The target is an antibiotic biosynthesis monooxygenase from Actinomycetes.

Target sequence: MSSIQRPVVRMWHGSVPVDQAEPFHRHLLANAIAEMRSIEGFLDATVLHRPEGDRVRITLLTTWAGSEAVRRYAGNDTDAARDYPGDDHFGLVPDPHVTHFELAYRLTEQTFPATSK

Starting binder: NIIEILSGYSDREVFSVIRNIIVALKAKEYGLSEDELINLSAELFKMSDDELIELFKEEIRKNQ

Predicted complex (target, then binder):
Amino acid sequence: MSSIQRPVVRMWHGSVPVDQAEPFHRHLLANAIAEMRSIEGFLDATVLHRPEGDRVRITLLTTWAGSEAVRRYAGNDTDAARDYPGDDHFGLVPDPHVTHFELAYRLTEQTFPATSK
Amino acid sequence: NIIEILSGYSDREVFSVIRNIIVALKAKEYGLSEDELINLSAELFKMSDDELIELFKEEIRKNQ
Repeated sequence: MSSIQRPVVRMWHGSVPVDQAEPFHRHLLANAIAEMRSIEGFLDATVLHRPEGDRVRITLLTTWAGSEAVRRYAGNDTDAARDYPGDDHFGLVPDPHVTHFELAYRLTEQTFPATSK
Repeated sequence: NIIEILSGYSDREVFSVIRNIIVALKAKEYGLSEDELINLSAELFKMSDDELIELFKEEIRKNQ
């Protein structure tokens, strides 16, 4: 029986001005998350927004099959945040470091509803 | 060409810009939901450099 590592959750934070939150959100989807989807072992992503005065705090939670999958995305220094070309056009103030967690338990009852616009 | 204009940037940076422009042009033409945006972008990340350049040229021609 092979050894199976628990999934790893990678947590990144940053902030942008309020008027840049929606454009940056679309940038994050089209660049970081879209690239992650091409990497073996990527499982899911959650993007959170929190208003903080004249800025919005962005939290990106991503789940990976194991630490090897994280290294495929982030390279050897996995605690360093990856940046993407164009990040600074949105007034992004990124945390330069990320944290990793062992996924001990998750229950999902239903998918998040799609928003009709 | 576009790569020449962006000289002094890494290949990763150059092709990131190319993908973003393709996405922007398609979003302007069709309107894209978040799911459509991510799916299009994920497909662009799977393309070879040559495929991306040819698609980019086609999108530019369509918008002349």

All structures and binding outcomes here come from computer prediction, not from measurement.

What happens when the binder takes E13L and F45K together? E13, in helix 2, rests against target P85, while F45, in helix 3, covers target N31, A34 and E35.

Result: The pair is predicted to impair binding severely, and the binder has no reliable placement. Trading an aromatic ring for a charge may be costly, but this round cannot separate the two mutations. The starting design remains the reference, the best so far, on which each round builds.

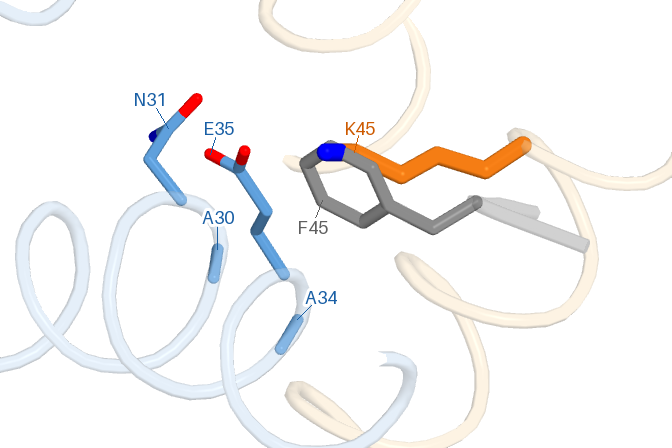
Binder mutation F45K near target N31, A34 and E35, with the old side chain in gray, the new one in orange and target residues in blue. The close-ups each come from a single predicted structure, whose polar contacts are dashed; a bond that most other predictions lack is treated as absent in the text.

How does A42D fare? This small helix 3 residue touches target R37.

Result: The variant is a much poorer predicted binder, with an uncertain pose. Aspartate might seem a natural partner for arginine, but the site probably suits a nonpolar group better than a charge stripped of its water.

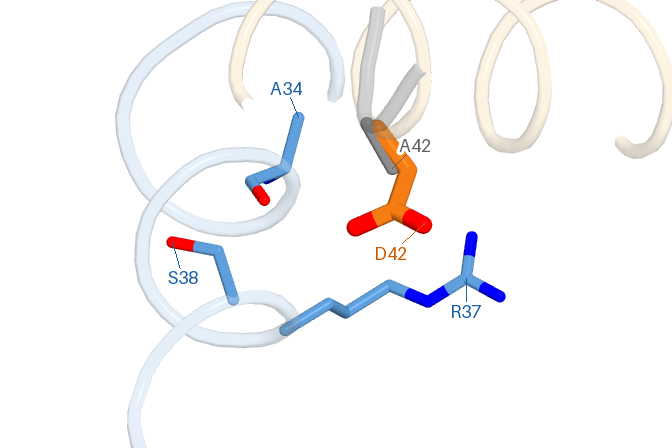
A42D, overlaid on the reference pose, with target A34, R37 and S38.

What does reversing a charge with R12D do? The binder's R12, in helix 2, hydrogen-bonds to the backbone of target D83 but also lies near the positive target R82.

Result: Predicted binding is impaired, and no clear pose emerges. Aspartate removes the like-charge pairing, but it cannot donate that hydrogen bond and may repel D83.

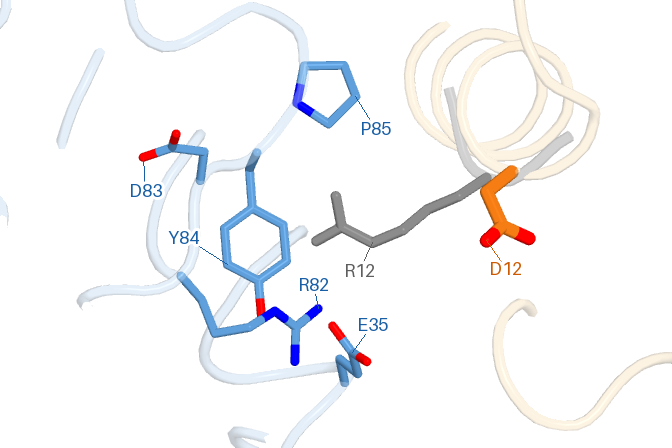
R12D beside target R82, D83 and Y84.

And the neutral R12L? It replaces the same arginine, between target R82 and D83, with a hydrophobic side chain.

Result: This too is a poorer predicted binder, without a dependable pose. Since both replacements lose ground, arginine's reach and hydrogen bonding probably outweigh any repulsion from R82.

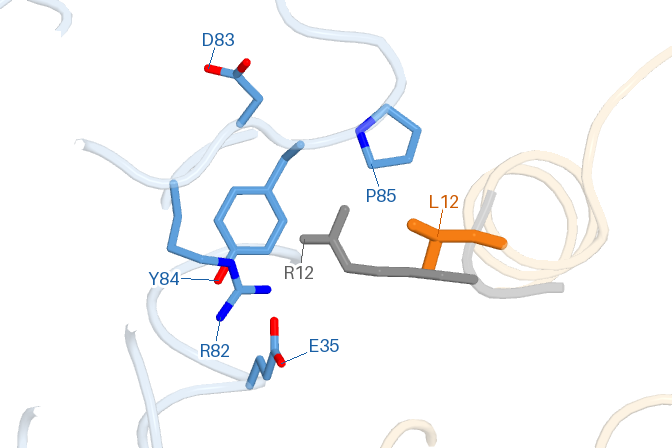
R12L beside target R82, D83 and Y84.

What if two asparagines change, through N20D and N39Y? N20, in helix 2, hydrogen-bonds to target N31, and N39, in helix 3, to target R37.

Result: Together they are predicted to impair binding, and the binder's position becomes unclear. Either the new charge or the bulky ring could be disrupting a polar contact.

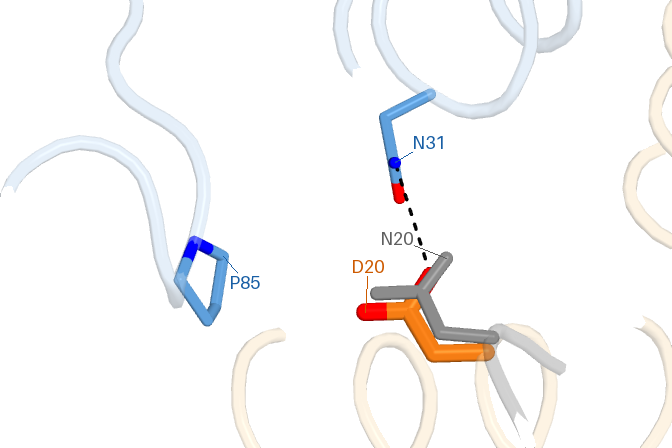
N20D with target N31 and P85.

What about E13T alone? The binder's glutamate lies against target P85.

Result: E13T is predicted to improve binding and enters the reference. Threonine touches the same proline, so the contacts do not explain the gain. A smaller, uncharged side chain may simply be more comfortable beside that nonpolar ring.

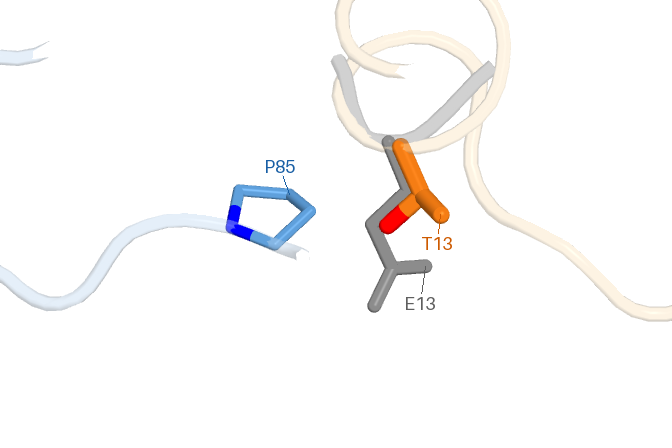
E13T next to target P85.

How do S16L, N39E and K57E do as a set? S16, in helix 2, touches target P85, N39 hydrogen-bonds to target R37, and K57, in helix 4, has no lasting contact with the target.

Result: The variant is a better predicted binder, and all three mutations carry forward. L16 reaches both target Y84 and P85, E39 forms a salt bridge with target R37, and E57 stays out of contact. Broader nonpolar packing and the charge pair are plausible reasons, though neither is isolated.

The surrounding contacts shift too. Binder R12, V17 and E34 now lean on target R82, P85 and R26, respectively. Meanwhile, binder T13 leaves target P85, and the hydrogen bonds from binder N20 to target N31 and from the binder's L32 backbone to target R26 disappear.

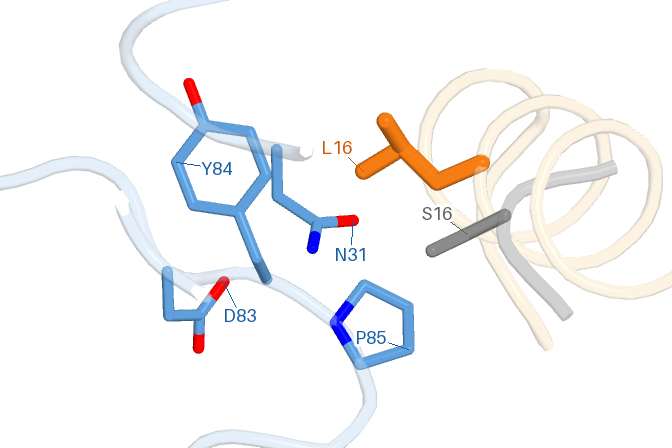
S16L with target Y84 and P85.

What comes of E34K with S41L, both in helix 3? In the reference, E34 forms a salt bridge with target R26, and S41 sits against target A30, hydrogen-bonding to its backbone.

Result: Predicted binding is heavily impaired, with no trustworthy pose. Lysine would put a positive charge beside R26, and leucine may crowd a spot that fits serine. Either could account for the loss.

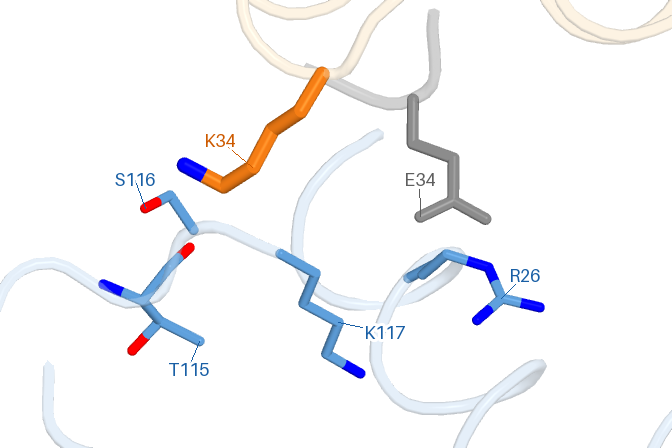
E34K, overlaid on the reference pose, near target R26.

How does the binder respond to R12H, V17Q and F45Q? R12 now has a salt bridge to target D83 as well as its backbone hydrogen bond and its contact with target R82. V17, in helix 2, touches target P85, and F45 lies over target A34 and E35.

Result: This is a far poorer predicted binder whose placement is unresolved. Two nonpolar contacts turn polar while the arginine gives way to a shorter residue, so the damage may have several sources.

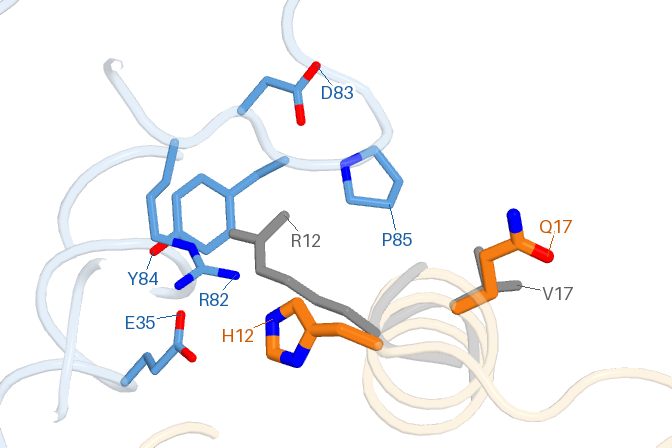
R12H and V17Q, overlaid on the reference pose, with target R82, D83 and P85.

What does F45L do by itself? It keeps a hydrophobic side chain where the binder's phenylalanine meets target A34 and E35.

Result: Even this conservative mutation is predicted to impair binding greatly, leaving the pose in doubt. Hydrophobicity alone appears insufficient, and the ring's broad, flat surface probably matters. That could also explain much of the loss with the earlier F45K and F45Q combinations.

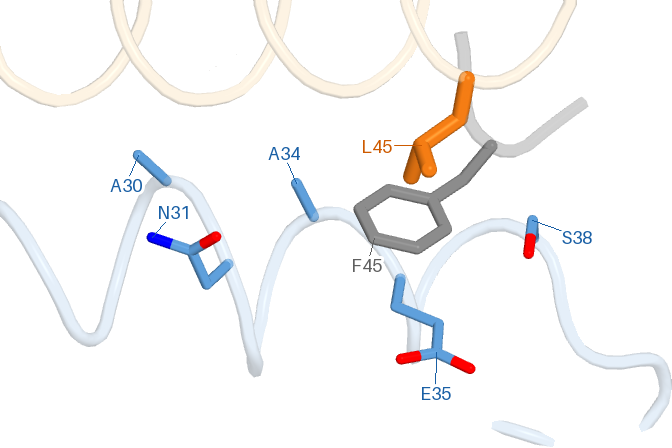
F45L facing target A34 and E35.

What follows from combining L16M, E39D and F45T? In the reference, L16 contacts target Y84 and P85, E39 pairs with target R37, and F45 covers target A34 and E35.

Result: The trio makes a much poorer predicted binder. M16 keeps leucine's partners and adds target N31, and D39 retains the salt bridge, but T45 only grazes target A34, E35 and S38. Binder R12 also loses its salt bridge and shifts from target R82 toward Y84, while binder T13 replaces V17 against target P85 and N20 regains its hydrogen bond. Given F45L, the missing ring is the likeliest cause.

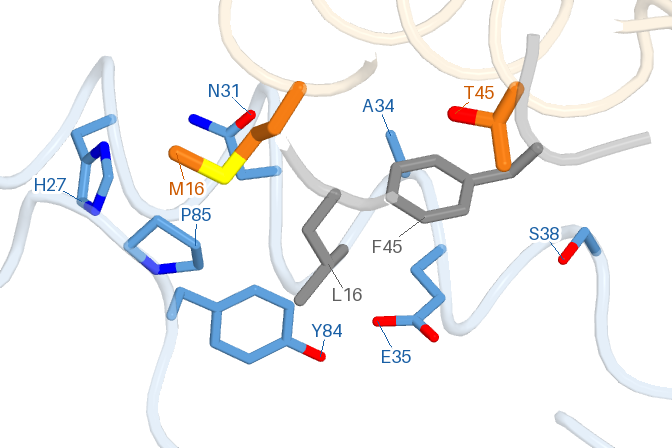
L16M and F45T with target N31, A34, E35, Y84 and P85.

Where do K26M and A42V lead? The binder's K26, in helix 2, makes no persistent target contact, and A42 now touches target A34.

Result: The pair is predicted to improve binding and joins the reference. V42 contacts both target A34 and R37, binder K46 comes to rest on target S38, and M26 stays clear of the target. Valine probably fills the space better than alanine without the charge that aspartate brought, although K26M could contribute indirectly.

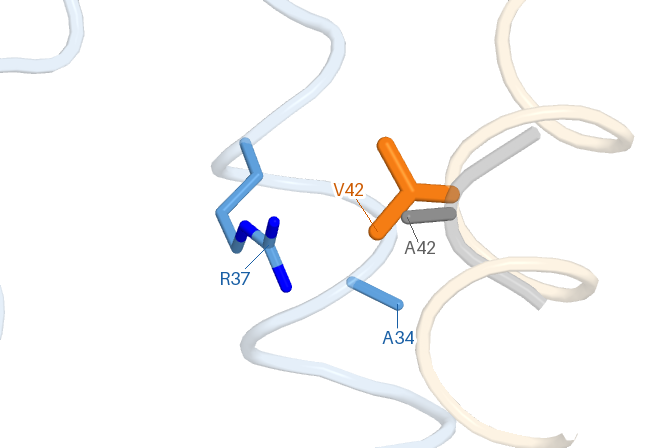
A42V between target A34 and R37.

What is the effect of V42R with F45I? V42 lies against target A34 and R37, and F45, a helical turn away, against target A34 and E35.

Result: A large drop in predicted binding follows, with no well-defined pose. The new arginine may repel target R37, but losing the phenylalanine could be enough on its own.

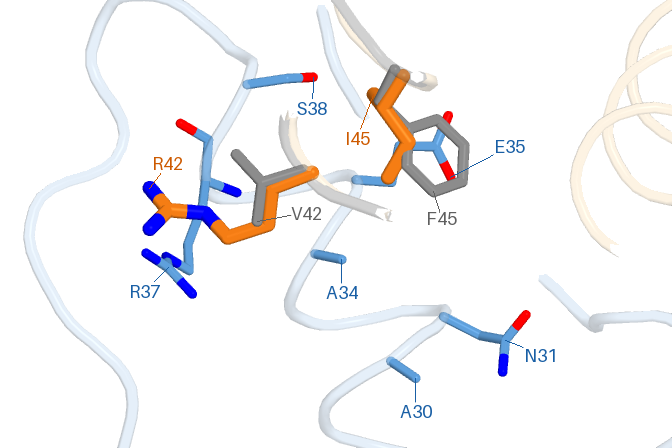
V42R and F45I, overlaid on the reference pose, with target A34, E35 and R37.

How do R12Q, E39L and S41A perform together? R12 and E39 form salt bridges with target D83 and R37, respectively, and S41 hydrogen-bonds to the backbone of target A30.

Result: They yield a poorer predicted binder. Q12 only brushes target R82, and L39 hardly reaches target R37. A41 touches target A30 without the hydrogen bond, and binder K46 leaves target S38. The lost polar interactions probably explain the decline, though their shares are unknown.

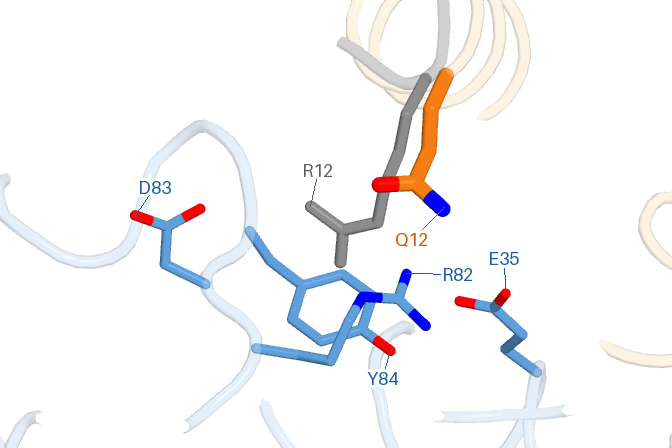
R12Q near target R82 and D83.

What about R12G, E34K and I38M? R12 engages target R82 and D83, E34 pairs with target R26, and I38, in helix 3, nestles against target L29 and A30.

Result: These mutations are predicted to impair binding sharply, and the binder cannot be placed with confidence. Neither original salt bridge can survive, and glycine may also weaken helix 2, so little can be concluded about methionine at 38.

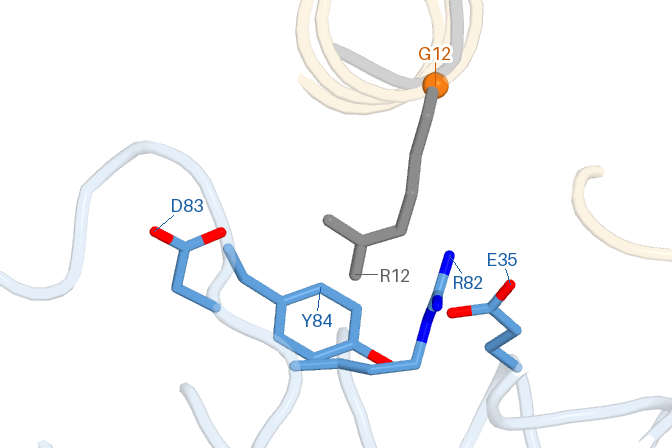
R12G, overlaid on the reference pose, near target R82 and D83.

Does one extra carbon, through V17I, make a difference? The binder's valine touches target P85.

Result: Predicted binding is essentially unchanged, and the reference keeps valine. Isoleucine meets the same proline and gains no new partner, suggesting that either branched side chain serves here.

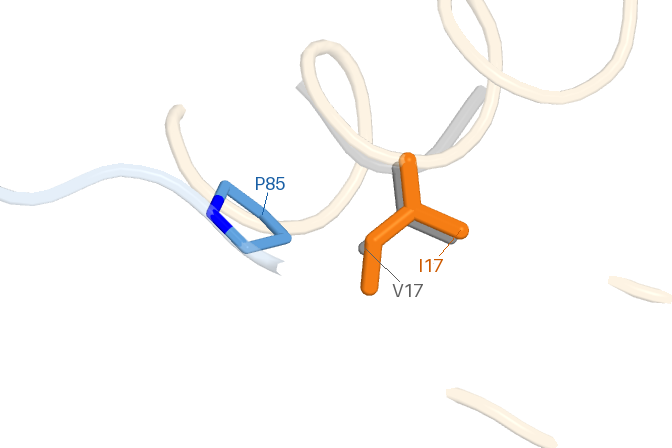
V17I against target P85.

And what does the extra carbon of N20Q do? In the reference, the binder's N20 makes only faint contact with target N31 and P85.

Result: N20Q gives a better predicted binder and is kept. Q20 hydrogen-bonds to target N31 and to the backbone of target P85, while also resting against that proline. The longer side chain seems to let the same amide group link the target's helix and loop.

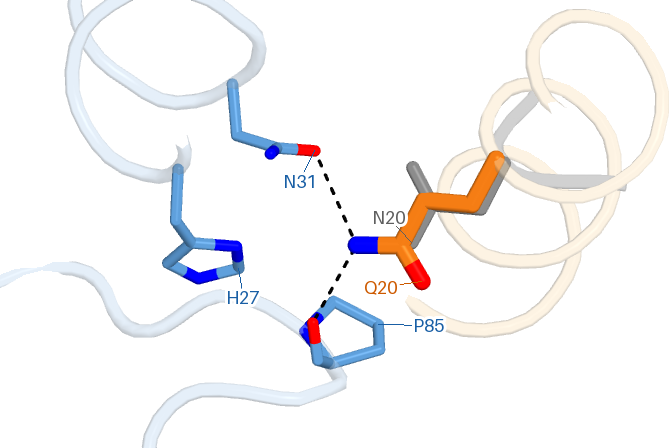
N20Q with target N31 and P85.

The best design overall carries E13T, S16L, N20Q, K26M, N39E, A42V and K57E. It is a far better predicted binder than the start, and its interface is modelled with confidence.

Final binder: NIIEILSGYSDRTVFLVIRQIIVALMAKEYGLSEDELIELSVELFKMSDDELIELFEEEIRKNQ

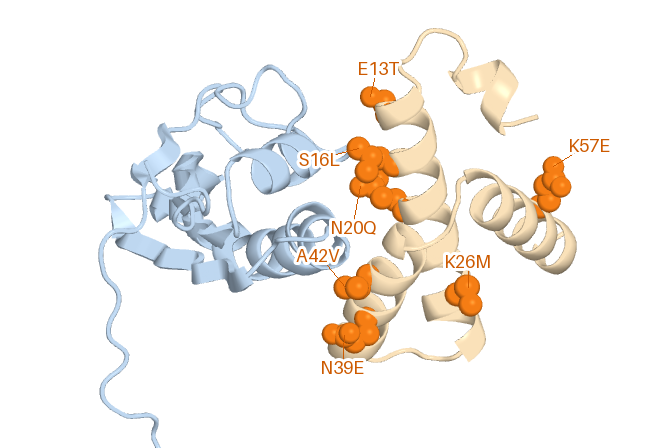
The whole final complex, with the target in pale blue, the binder in pale orange and the side chains that differ from the start as orange spheres.

Against the target's helix, the predictions favor phenylalanine at binder position 45, over target A34 and E35, and a compact nonpolar residue such as valine at 42. The favored design also has glutamates at 34 and 39 to pair with target R26 and R37, isoleucine at 38 against target L29 and A30, and serine at 41 to bond with the A30 backbone. Support for those four is less direct, since they changed only in combinations.

At the target's loop, the predictions favor arginine at binder position 12 to engage target D83, and glutamine at 20 to link target N31 and P85. Nonpolar side chains suit the Y84 and P85 patch, with leucine at 16 and valine or isoleucine at 17, and threonine is preferred to glutamate at 13.

The predictions argue most clearly against losing the ring at 45, putting aspartate at 42 or replacing R12. More tentatively, they discourage placing positive charges opposite target R26 and R37.